Design review of a minibinder against an L,D-transpeptidase

The target is an L,D-transpeptidase from Gammaproteobacteria, possibly a single domain of it.

Target sequence: MPIVEIEADWCNELSQPWILVTVATQTLSLITHGQIHQTYSISTSAFGLGCQQDSHKTPTGAHRIKRKIGHAAALGEIFEGRMPLGRCAPIVSLPVQAKQDLILTRIMWLEGLEIGINSGEGVDSYARYIYIHGTQEEGLLGQAASHGCVRMSNTAVVELFDLVNEGTFVYIGH

Starting binder sequence: MSLEEKGIAVMYRVKAKFLLEQYELAKKEGNKEEAEKYRKQLKEVLKEFKEFLERVKNGEPVKF

The two are predicted to dock like this:
Amino acid sequence: MPIVEIEADWCNELSQPWILVTVATQTLSLITHGQIHQTYSISTSAFGLGCQQDSHKTPTGAHRIKRKIGHAAALGEIFEGRMPLGRCAPIVSLPVQAKQDLILTRIMWLEGLEIGINSGEGVDSYARYIYIHGTQEEGLLGQAASHGCVRMSNTAVVELFDLVNEGTFVYIGH
Amino acid sequence: MSLEEKGIAVMYRVKAKFLLEQYELAKKEGNKEEAEKYRKQLKEVLKEFKEFLERVKNGEPVKF
Repeated sequence: MPIVEIEADWCNELSQPWILVTVATQTLSLITHGQIHQTYSISTSAFGLGCQQDSHKTPTGAHRIKRKIGHAAALGEIFEGRMPLGRCAPIVSLPVQAKQDLILTRIMWLEGLEIGINSGEGVDSYARYIYIHGTQEEGLLGQAASHGCVRMSNTAVVELFDLVNEGTFVYIGH
Repeated sequence: MSLEEKGIAVMYRVKAKFLLEQYELAKKEGNKEEAEKYRKQLKEVLKEFKEFLERVKNGEPVKF
């Protein structure tokens, strides 16, 4: 990975959009030019915060969006193995669990930036498949109800996806 | 310090650490052009980080 391309983007990252995930309030804020542009209600892990593989916890610290997947997917379209299936899930607006914790609409796949904390063997957010993604369980947004990922409403995740690029900085904290 | 300010500070620390590691690797490999590039980028990042910390200390907005 050539550092030159990353360094140029990083020098301008805080003038570029970046994402703050605040677990205590279950919100995701898009920040531009040091100001909150938009705040979204989200769900992070019901099991709390943690970086260990198989913990089902939402990892903390500095990340970036490594991959964006789903540019042409329909709102509510189901993904399996990061592949769109061509069919959509019904959205559950009541605050109840659906039968499955489906991945819908868009995927922003996170890579940890803090070696030994959220990057590296046993603690690697990317290898753990930690995403920001749309959810069928929109009625549970605002509550910690996921299994590690950061979940958003389907309209919100489309909006966010269109406002950010691969390389966008993401900080996850309490 | 706010969570937003903490996130920005962590971003600067991660950038500086990465640039320092690349600088040291380039020096070890004898690649003077790459080493000088990373040294300049590290210097700029550290300058920006210092300016950021001063704005936080003075209660100023975190804009850049």

All structures and binding effects described here are inferred by computation, not measured.

The first variant changes binder Leu3 to Phe, Glu4 to Leu and Val62 to Arg, and it seems from the prediction to bind much less strongly than the starting design. In the starting design, Leu3 on the binder's first helix rests against target Leu20, Thr22 and Gly173, while Glu4 lies against target Trp18 and Ile31. Val62, in a binder loop, has no lasting partner. The variant cannot be placed reliably on the target. A phenyl ring may be too bulky at position 3, but that edit is not isolated. The starting sequence remains the working design.

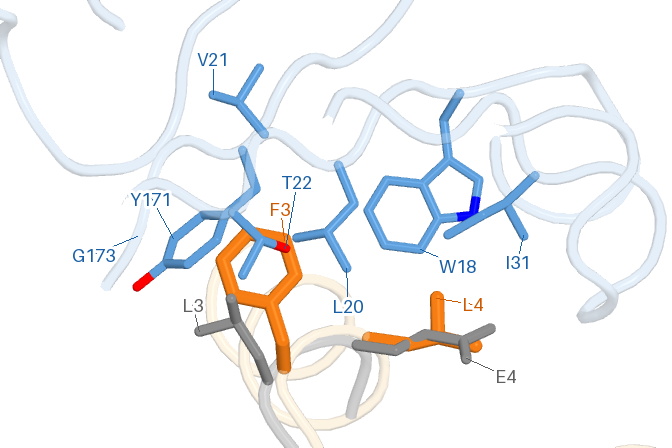
Leu3 to Phe and Glu4 to Leu are overlaid on the earlier pose, with old side chains gray, new ones orange and target residues, including Trp18, Leu20 and Ile31, blue. Here and below, any dashes link polar atoms that lie close in one sampled model; the description keeps to bonds found in a majority of the models.

Changing binder Ile8 to Phe, Tyr12 to Asn and Lys15 to Ile is predicted to weaken binding greatly. In the working design, this stretch of the first helix covers a largely hydrophobic surface: Ile8 meets target Leu14 and Trp18, Tyr12 meets target Leu14, and Lys15 lies along target Trp10 and Cys11. With all three reshaped, no dependable bound arrangement emerges, and the edits are dropped.

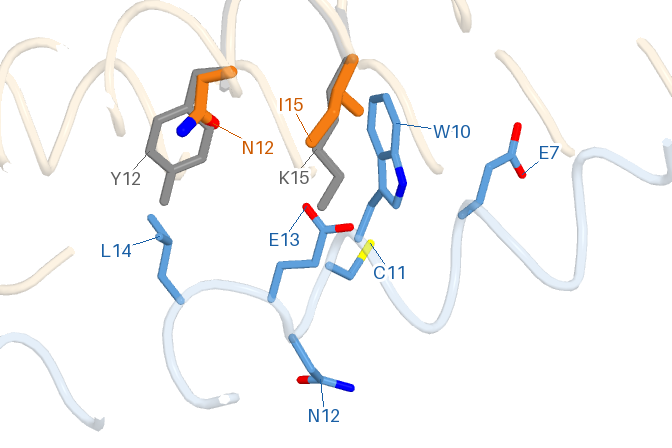
Lys15 to Ile and Tyr12 to Asn are overlaid on the earlier pose beside target Trp10, Cys11 and Leu14.

Binder Leu3 to Ile, on its own, is computed to be unfavorable for binding. Leucine contacts target Leu20, Thr22 and Gly173, whereas the isoleucine variant has no well-defined placement. Branching closer to the backbone may fit less well in this sequence, though there are no new contacts to confirm it. Leucine stays.

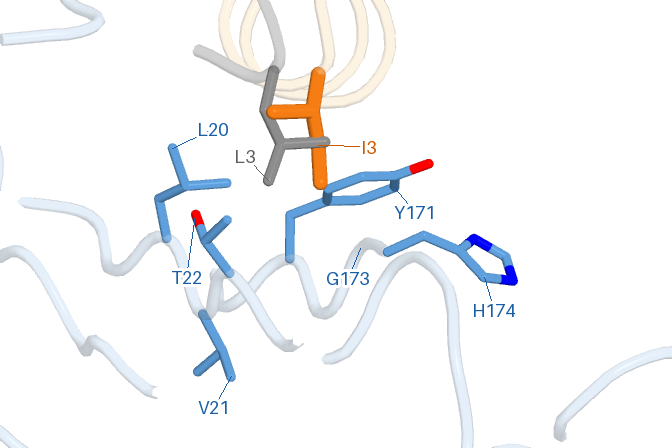
Leu3 to Ile is shown beside target Leu20, Thr22 and Gly173.

The next variant changes binder Glu4 to Leu, Lys6 to Arg and Glu48 to Lys. What this does to predicted binding is strengthen it. Leu4 keeps the contacts with target Trp18 and Ile31 and adds target Leu20. Lys6 only grazes target Tyr171, and its replacement has no persistent partner, nor does either residue at position 48 in the binder's second helix. Replacing a carboxylate with a hydrocarbon on a hydrophobic patch is the likeliest explanation, although no variant tests it alone. All three edits enter the working design.

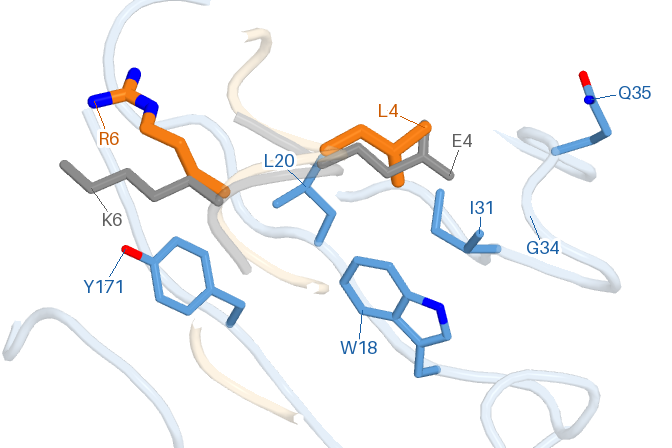
Glu4 to Leu and Lys6 to Arg appear with target Trp18, Leu20, Ile31 and Tyr171.

With Met11 to Asn and Val14 to Leu, the binder is expected to hold the target far less tightly than the working design. Met11 sits among target Leu14, Trp18 and Phe169, and Val14 touches target Trp10 and Leu113. The variant finds no convincing position. A short, polar asparagine probably serves that hydrophobic cluster poorly, and the larger leucine may add crowding. Neither edit is kept.

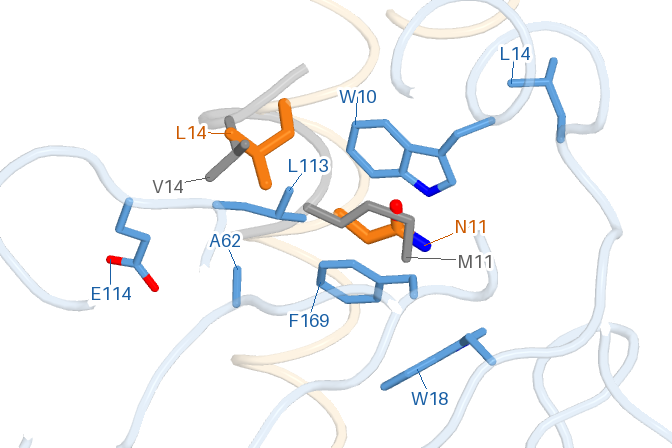
Met11 to Asn and Val14 to Leu appear with target Trp10, Leu14, Trp18, Leu113 and Phe169.

Binder Leu3 to Ile comes up again, and this time the variant seems, as modelled, to bind more strongly than the working design. Ile3 retains target Leu20, Thr22 and Gly173 but gives up target Tyr171. Binder Lys15 also loses a hydrogen bond to the backbone of target Cys11, and binder Phe18 parts from the same cysteine. These losses do not explain the gain. The opposite outcome earlier suggests that the effect depends on the surrounding sequence, perhaps on the neighboring binder Leu4. Ile3 is carried forward.

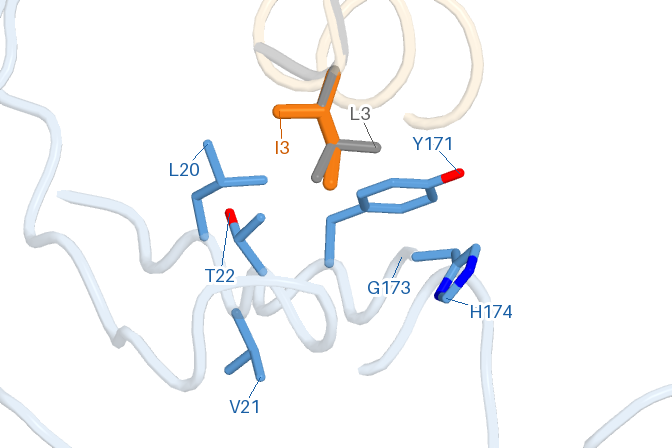
Leu3 to Ile is shown among target Leu20, Thr22, Tyr171 and Gly173.

Val45 to Tyr, in the binder's second helix, leaves predicted binding essentially unchanged. Valine makes no regular contact, while the longer tyrosine forms a hydrogen bond with target Glu13. Such a bond may bring little if it merely replaces bonds to water. The edit is not adopted.

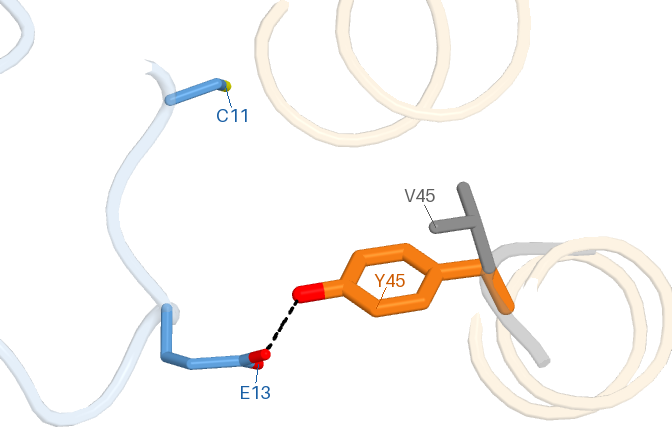
Val45 to Tyr is shown with target Cys11 and Glu13.

Binder Leu4 to Ile together with Tyr12 to Asn is predicted to be unfavorable for binding. The binder shifts, and Ile4 keeps target Trp18 and Ile31 while trading target Leu20 for Ile36. Asn12 only brushes target Leu14, against which the tyrosine rests. Either the altered branching or the lost ring could be responsible, and the working design keeps Leu4 and Tyr12.

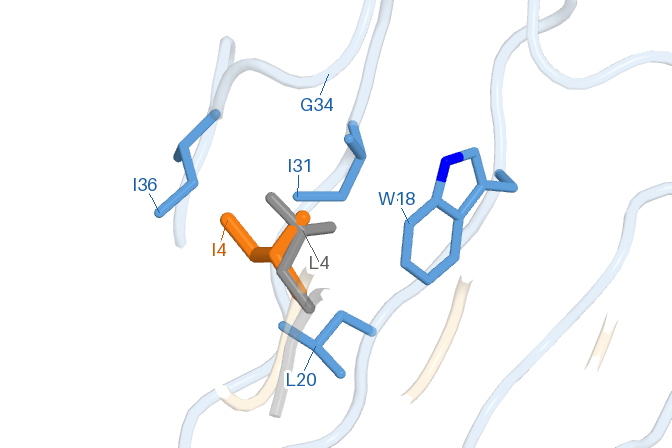
Leu4 to Ile appears with target Trp18, Leu20, Ile31 and Ile36.

What binder Met11 to Val does to computed binding is weaken it sharply. Methionine reaches target Leu14, Trp18 and Phe169, and with valine there is no trustworthy model of the complex. This single edit suggests that hydrophobicity alone is not enough at position 11. Valine is probably too short to reach the cluster, and it is also less suited to a helix. Met11 is retained.

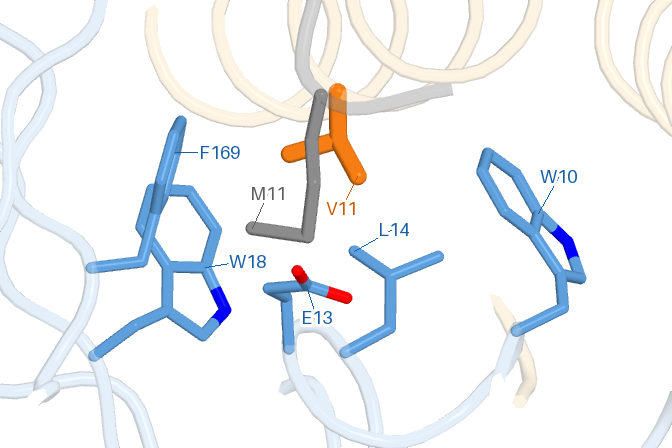
Met11 to Val is shown facing target Leu14, Trp18 and Phe169.

A variant pairing binder Met11 to Val with Tyr38 to Val should, by prediction, bind far less tightly than the working design. Besides shortening position 11, it removes a second-helix ring that touches target Val4, and the placement is again uncertain. Since Met11 to Val causes a large drop by itself, little can be learned about position 38. Both edits are discarded.

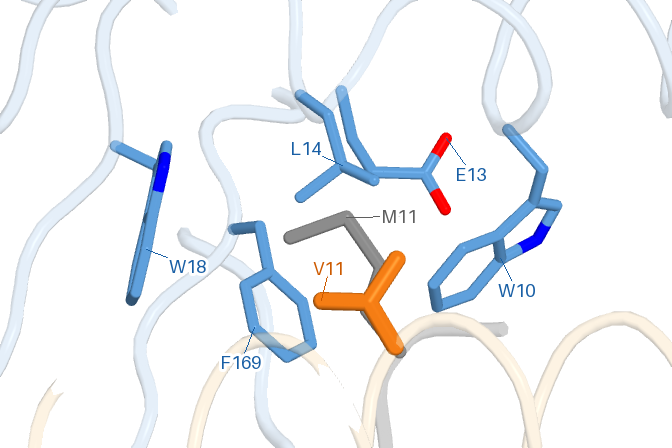
Met11 to Val appears with target Trp10, Glu13, Leu14, Trp18 and Phe169.

With Gln41 to Pro, the binder seems in the model to bind about as strongly as the working design. Neither residue engages the target consistently. Elsewhere, binder Val10 gains target Ala62, binder Met11 gains target Glu13, and binder Lys15 forms a hydrogen bond to the backbone of target Trp10. These additions bring no net benefit, possibly because proline strains the second helix. Gln41 stays.

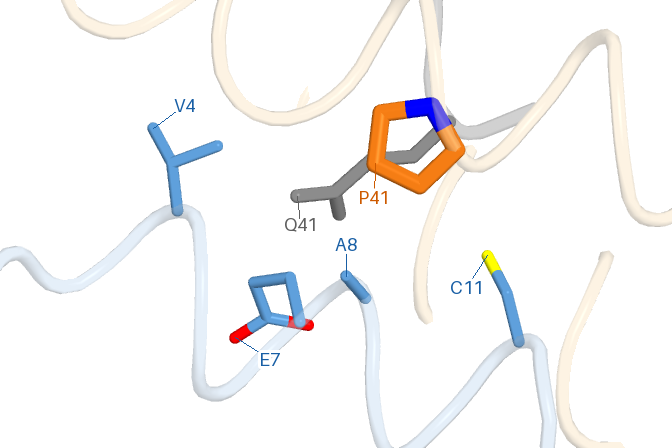
Gln41 to Pro is shown near target Val4, Glu7, Ala8 and Cys11.

Changing binder Val10 to Ala and Glu44 to Gln strengthens predicted binding. Alanine keeps valine's contact with target Tyr171, and binder Ile3 and Arg6 now meet that ring too. Position 44 has no stable contact before or after. A smaller, helix-favoring residue at position 10 may let the first helix settle around the tyrosine, though removing a negative charge could also help. Both edits join the working design.

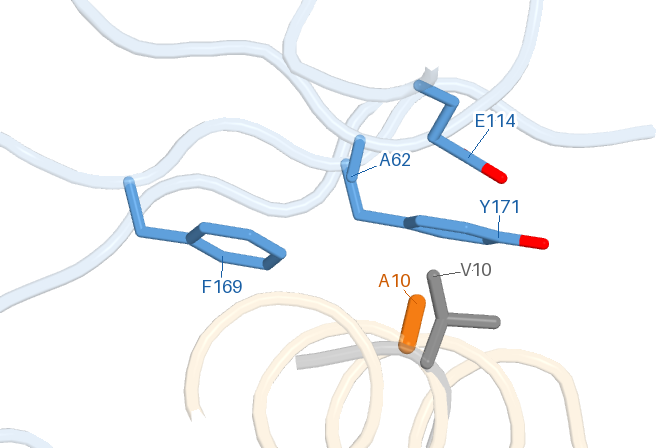
Val10 to Ala appears with target Ala62, Glu114, Phe169 and Tyr171.

Binder Gln41 to Leu is computed to be neutral for binding. Where glutamine has no lasting partner, leucine skims target Glu7 and Cys11, presumably burying too little surface to matter. The working design is unchanged.

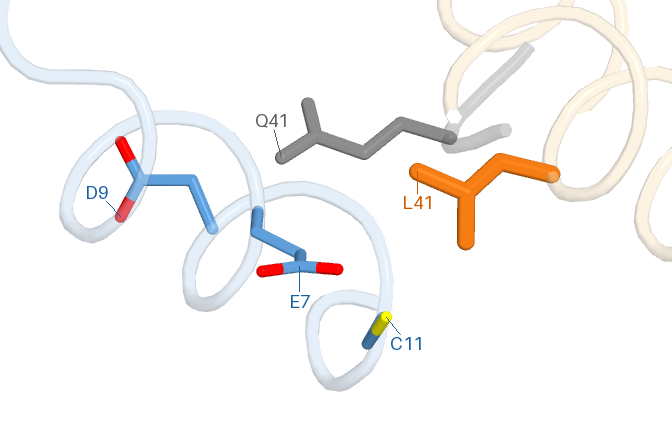
Gln41 to Leu is shown near target Glu7, Asp9 and Cys11.

Another variant combines binder Leu4 to Phe, Ala10 to Glu and Arg13 to Lys. Its predicted effect on binding is to weaken it. Phe4 meets the same target residues as leucine, Trp18, Leu20 and Ile31. Glu10 still touches target Tyr171 but brings a negative charge close to target Glu114, while Lys13 fails to keep arginine's salt bridge with that glutamate. Poorer electrostatics is a plausible cause, although the phenylalanine cannot be judged separately. None of the edits is kept.

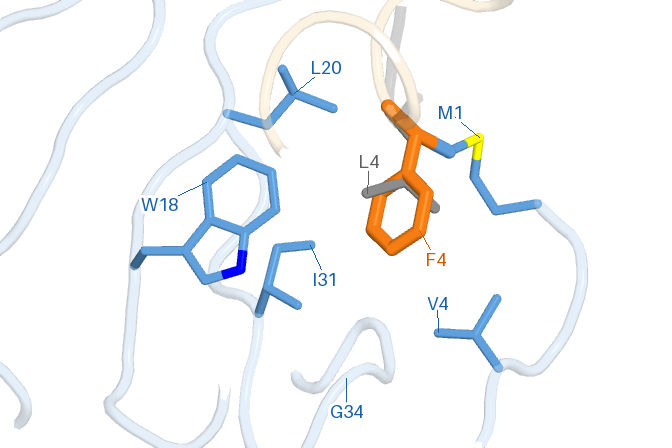
Leu4 to Phe appears with target Trp18, Leu20 and Ile31.

With Met11 to Tyr, Tyr12 to Phe and Glu24 to Lys, the binder should, according to the model, bind more tightly than the working design. Tyr11 keeps target Leu14 and Phe169, lets go of target Trp18 and forms a hydrogen bond with target Glu13. Phe12 loses the contacts that Tyr12 makes with target Trp10 and Leu14, and position 24 stays out of the interface. The binder repositions, bringing its Val14 against target Ala62 and Glu114 and its Phe18 against target Trp10. Tyrosine plausibly suits position 11 by offering a ring to the hydrophobic cluster and a hydroxyl to its polar edge, but the gain belongs to the edits as a group. All three are carried forward.

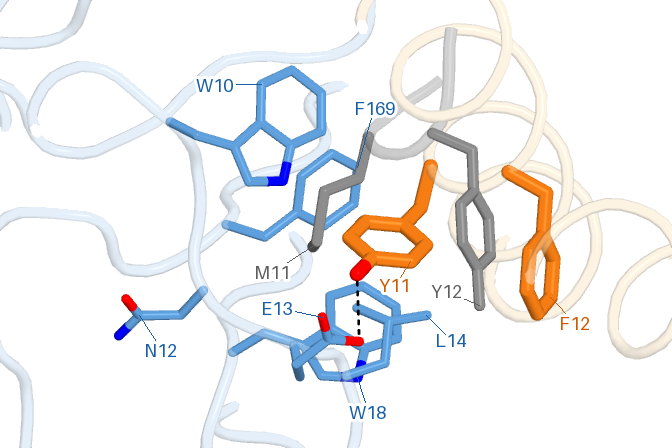
Met11 to Tyr and Tyr12 to Phe appear with target Trp10, Glu13, Leu14 and Phe169.

The variant with binder Gly7 to Asn, Ile8 to Lys and Tyr38 to Phe seems, by computation, to bind far less strongly than the working design. Gly7 lies just within reach of target Trp18, Phe169 and Tyr171, Ile8 covers target Leu14 and Trp18, and Tyr38 grazes target Glu7. No reliable complex is found after the edits. Asparagine may lack room among the aromatic rings, and lysine would put a charge on a hydrophobic surface. The edits are set aside.

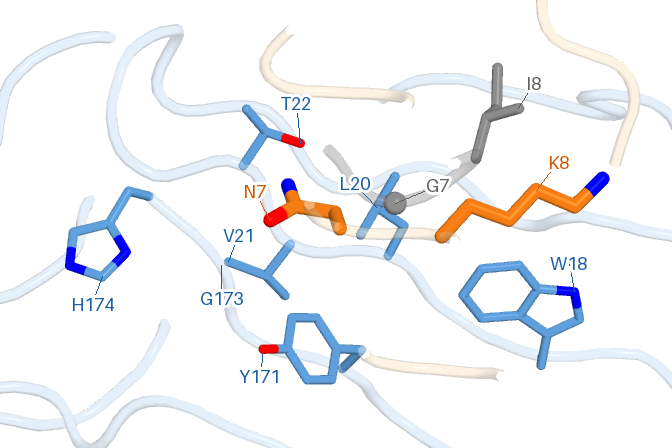
Gly7 to Asn and Ile8 to Lys are shown with target Trp18, Leu20 and Tyr171.

Changing binder Tyr11 to Met, Val14 to His and Phe64 to Trp weakens modelled binding. Met11 regains target Trp18 and touches target Glu13, but without the hydrogen bond. His14 keeps target Leu113 while losing target Ala62 and Glu114. At the binder's tail, Trp64 stays by target Gly34 and exchanges target Leu14 for His33. As the binder shifts, its Phe12 meets target Leu14, and its Lys48 replaces its Phe18 against target Trp10. The cost cannot be assigned to one edit, and the working design stands.

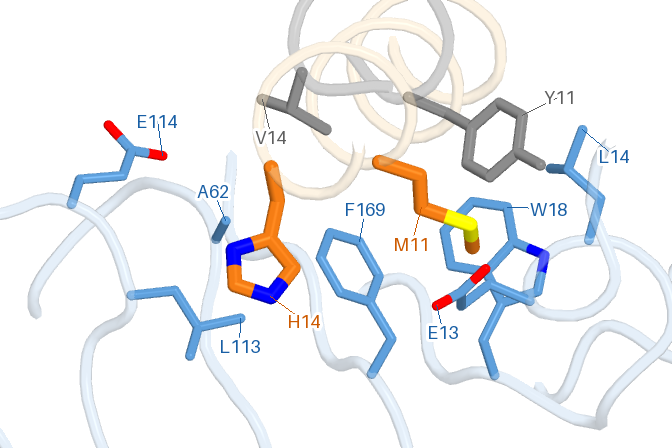
Tyr11 to Met and Val14 to His appear with target Glu13, Leu14, Ala62, Leu113 and Glu114.

Binder Ile3 to Leu with Gln22 to Val is predicted to be neutral for binding. Leucine meets the same target residues as isoleucine, Leu20, Thr22, Tyr171 and Gly173, and position 22 has no regular partner either way. Binder Phe18 gains target Glu7, while binder Arg6 loses target Tyr171. Either isomer appears to fit position 3 in this setting, and neither edit is adopted.

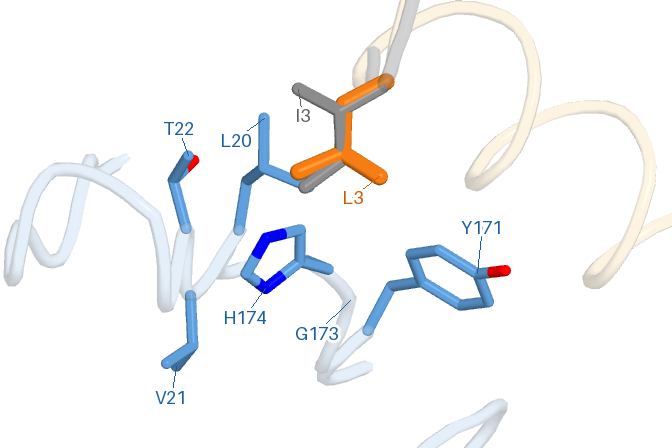
Ile3 to Leu is shown among target Leu20, Thr22, Tyr171 and Gly173.

What binder Glu34 to Leu does to expected binding is leave it about as it is. The glutamate, on the second helix, has no persistent contact, while leucine reaches target Ile3. That contact is probably too peripheral to add much, and the edit is not kept.

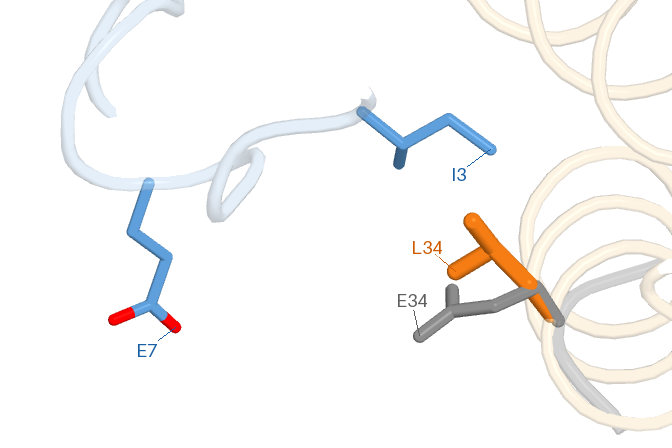
Glu34 to Leu is shown with target Ile3 and Glu7.

The best design overall is the working design reached with Met11 to Tyr, Tyr12 to Phe and Glu24 to Lys. It also carries Leu3 to Ile, Glu4 to Leu, Lys6 to Arg, Val10 to Ala, Glu44 to Gln and Glu48 to Lys. It is predicted to bind far better than the starting design, and its interface is modelled with confidence.

Final binder sequence: MSILERGIAAYFRVKAKFLLEQYKLAKKEGNKEEAEKYRKQLKQVLKKFKEFLERVKNGEPVKF

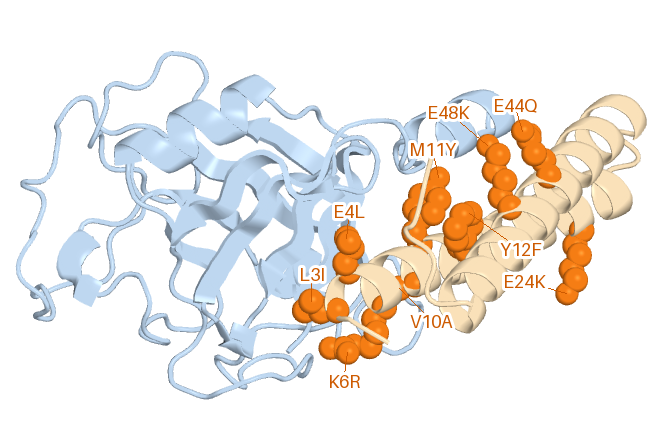
The whole final complex is shown with the target pale blue, the binder pale orange and the side chains that differ from the start as orange spheres.

The predictions favor a binder that presents a mostly hydrophobic face along its first helix. At one end, they favor Ile or Leu at binder position 3, depending on context, against target Leu20, Thr22, Tyr171 and Gly173. Beside it, binder Leu4 covers target Trp18, Leu20 and Ile31, and binder Ile8 covers target Leu14 and Trp18. Small residues, binder Gly7 and Ala10, appear to suit the aromatic surface around target Tyr171, which binder Arg6 also touches. Position 11 calls for a long or aromatic side chain that reaches target Leu14 and Phe169, and the best design uses Tyr, which also bonds to target Glu13. That design completes the interface with binder Val14 against target Ala62, Leu113 and Glu114, binder Lys15 in a salt bridge with target Glu13, binder Phe18 on target Trp10, and binder Phe64 by target Leu14 and Gly34.

The clearest thing to avoid, on these predictions, is a short side chain at binder position 11. Evidence from combined edits also argues, less directly, against Phe at position 3, Asn at 7 or 12, Phe or Lys at 8, larger residues at 14, and a negative charge or lost salt bridge near target Glu114. New contacts from binder positions 34, 41 and 45 leave predicted binding about the same, so the fit of the first helix appears to matter most.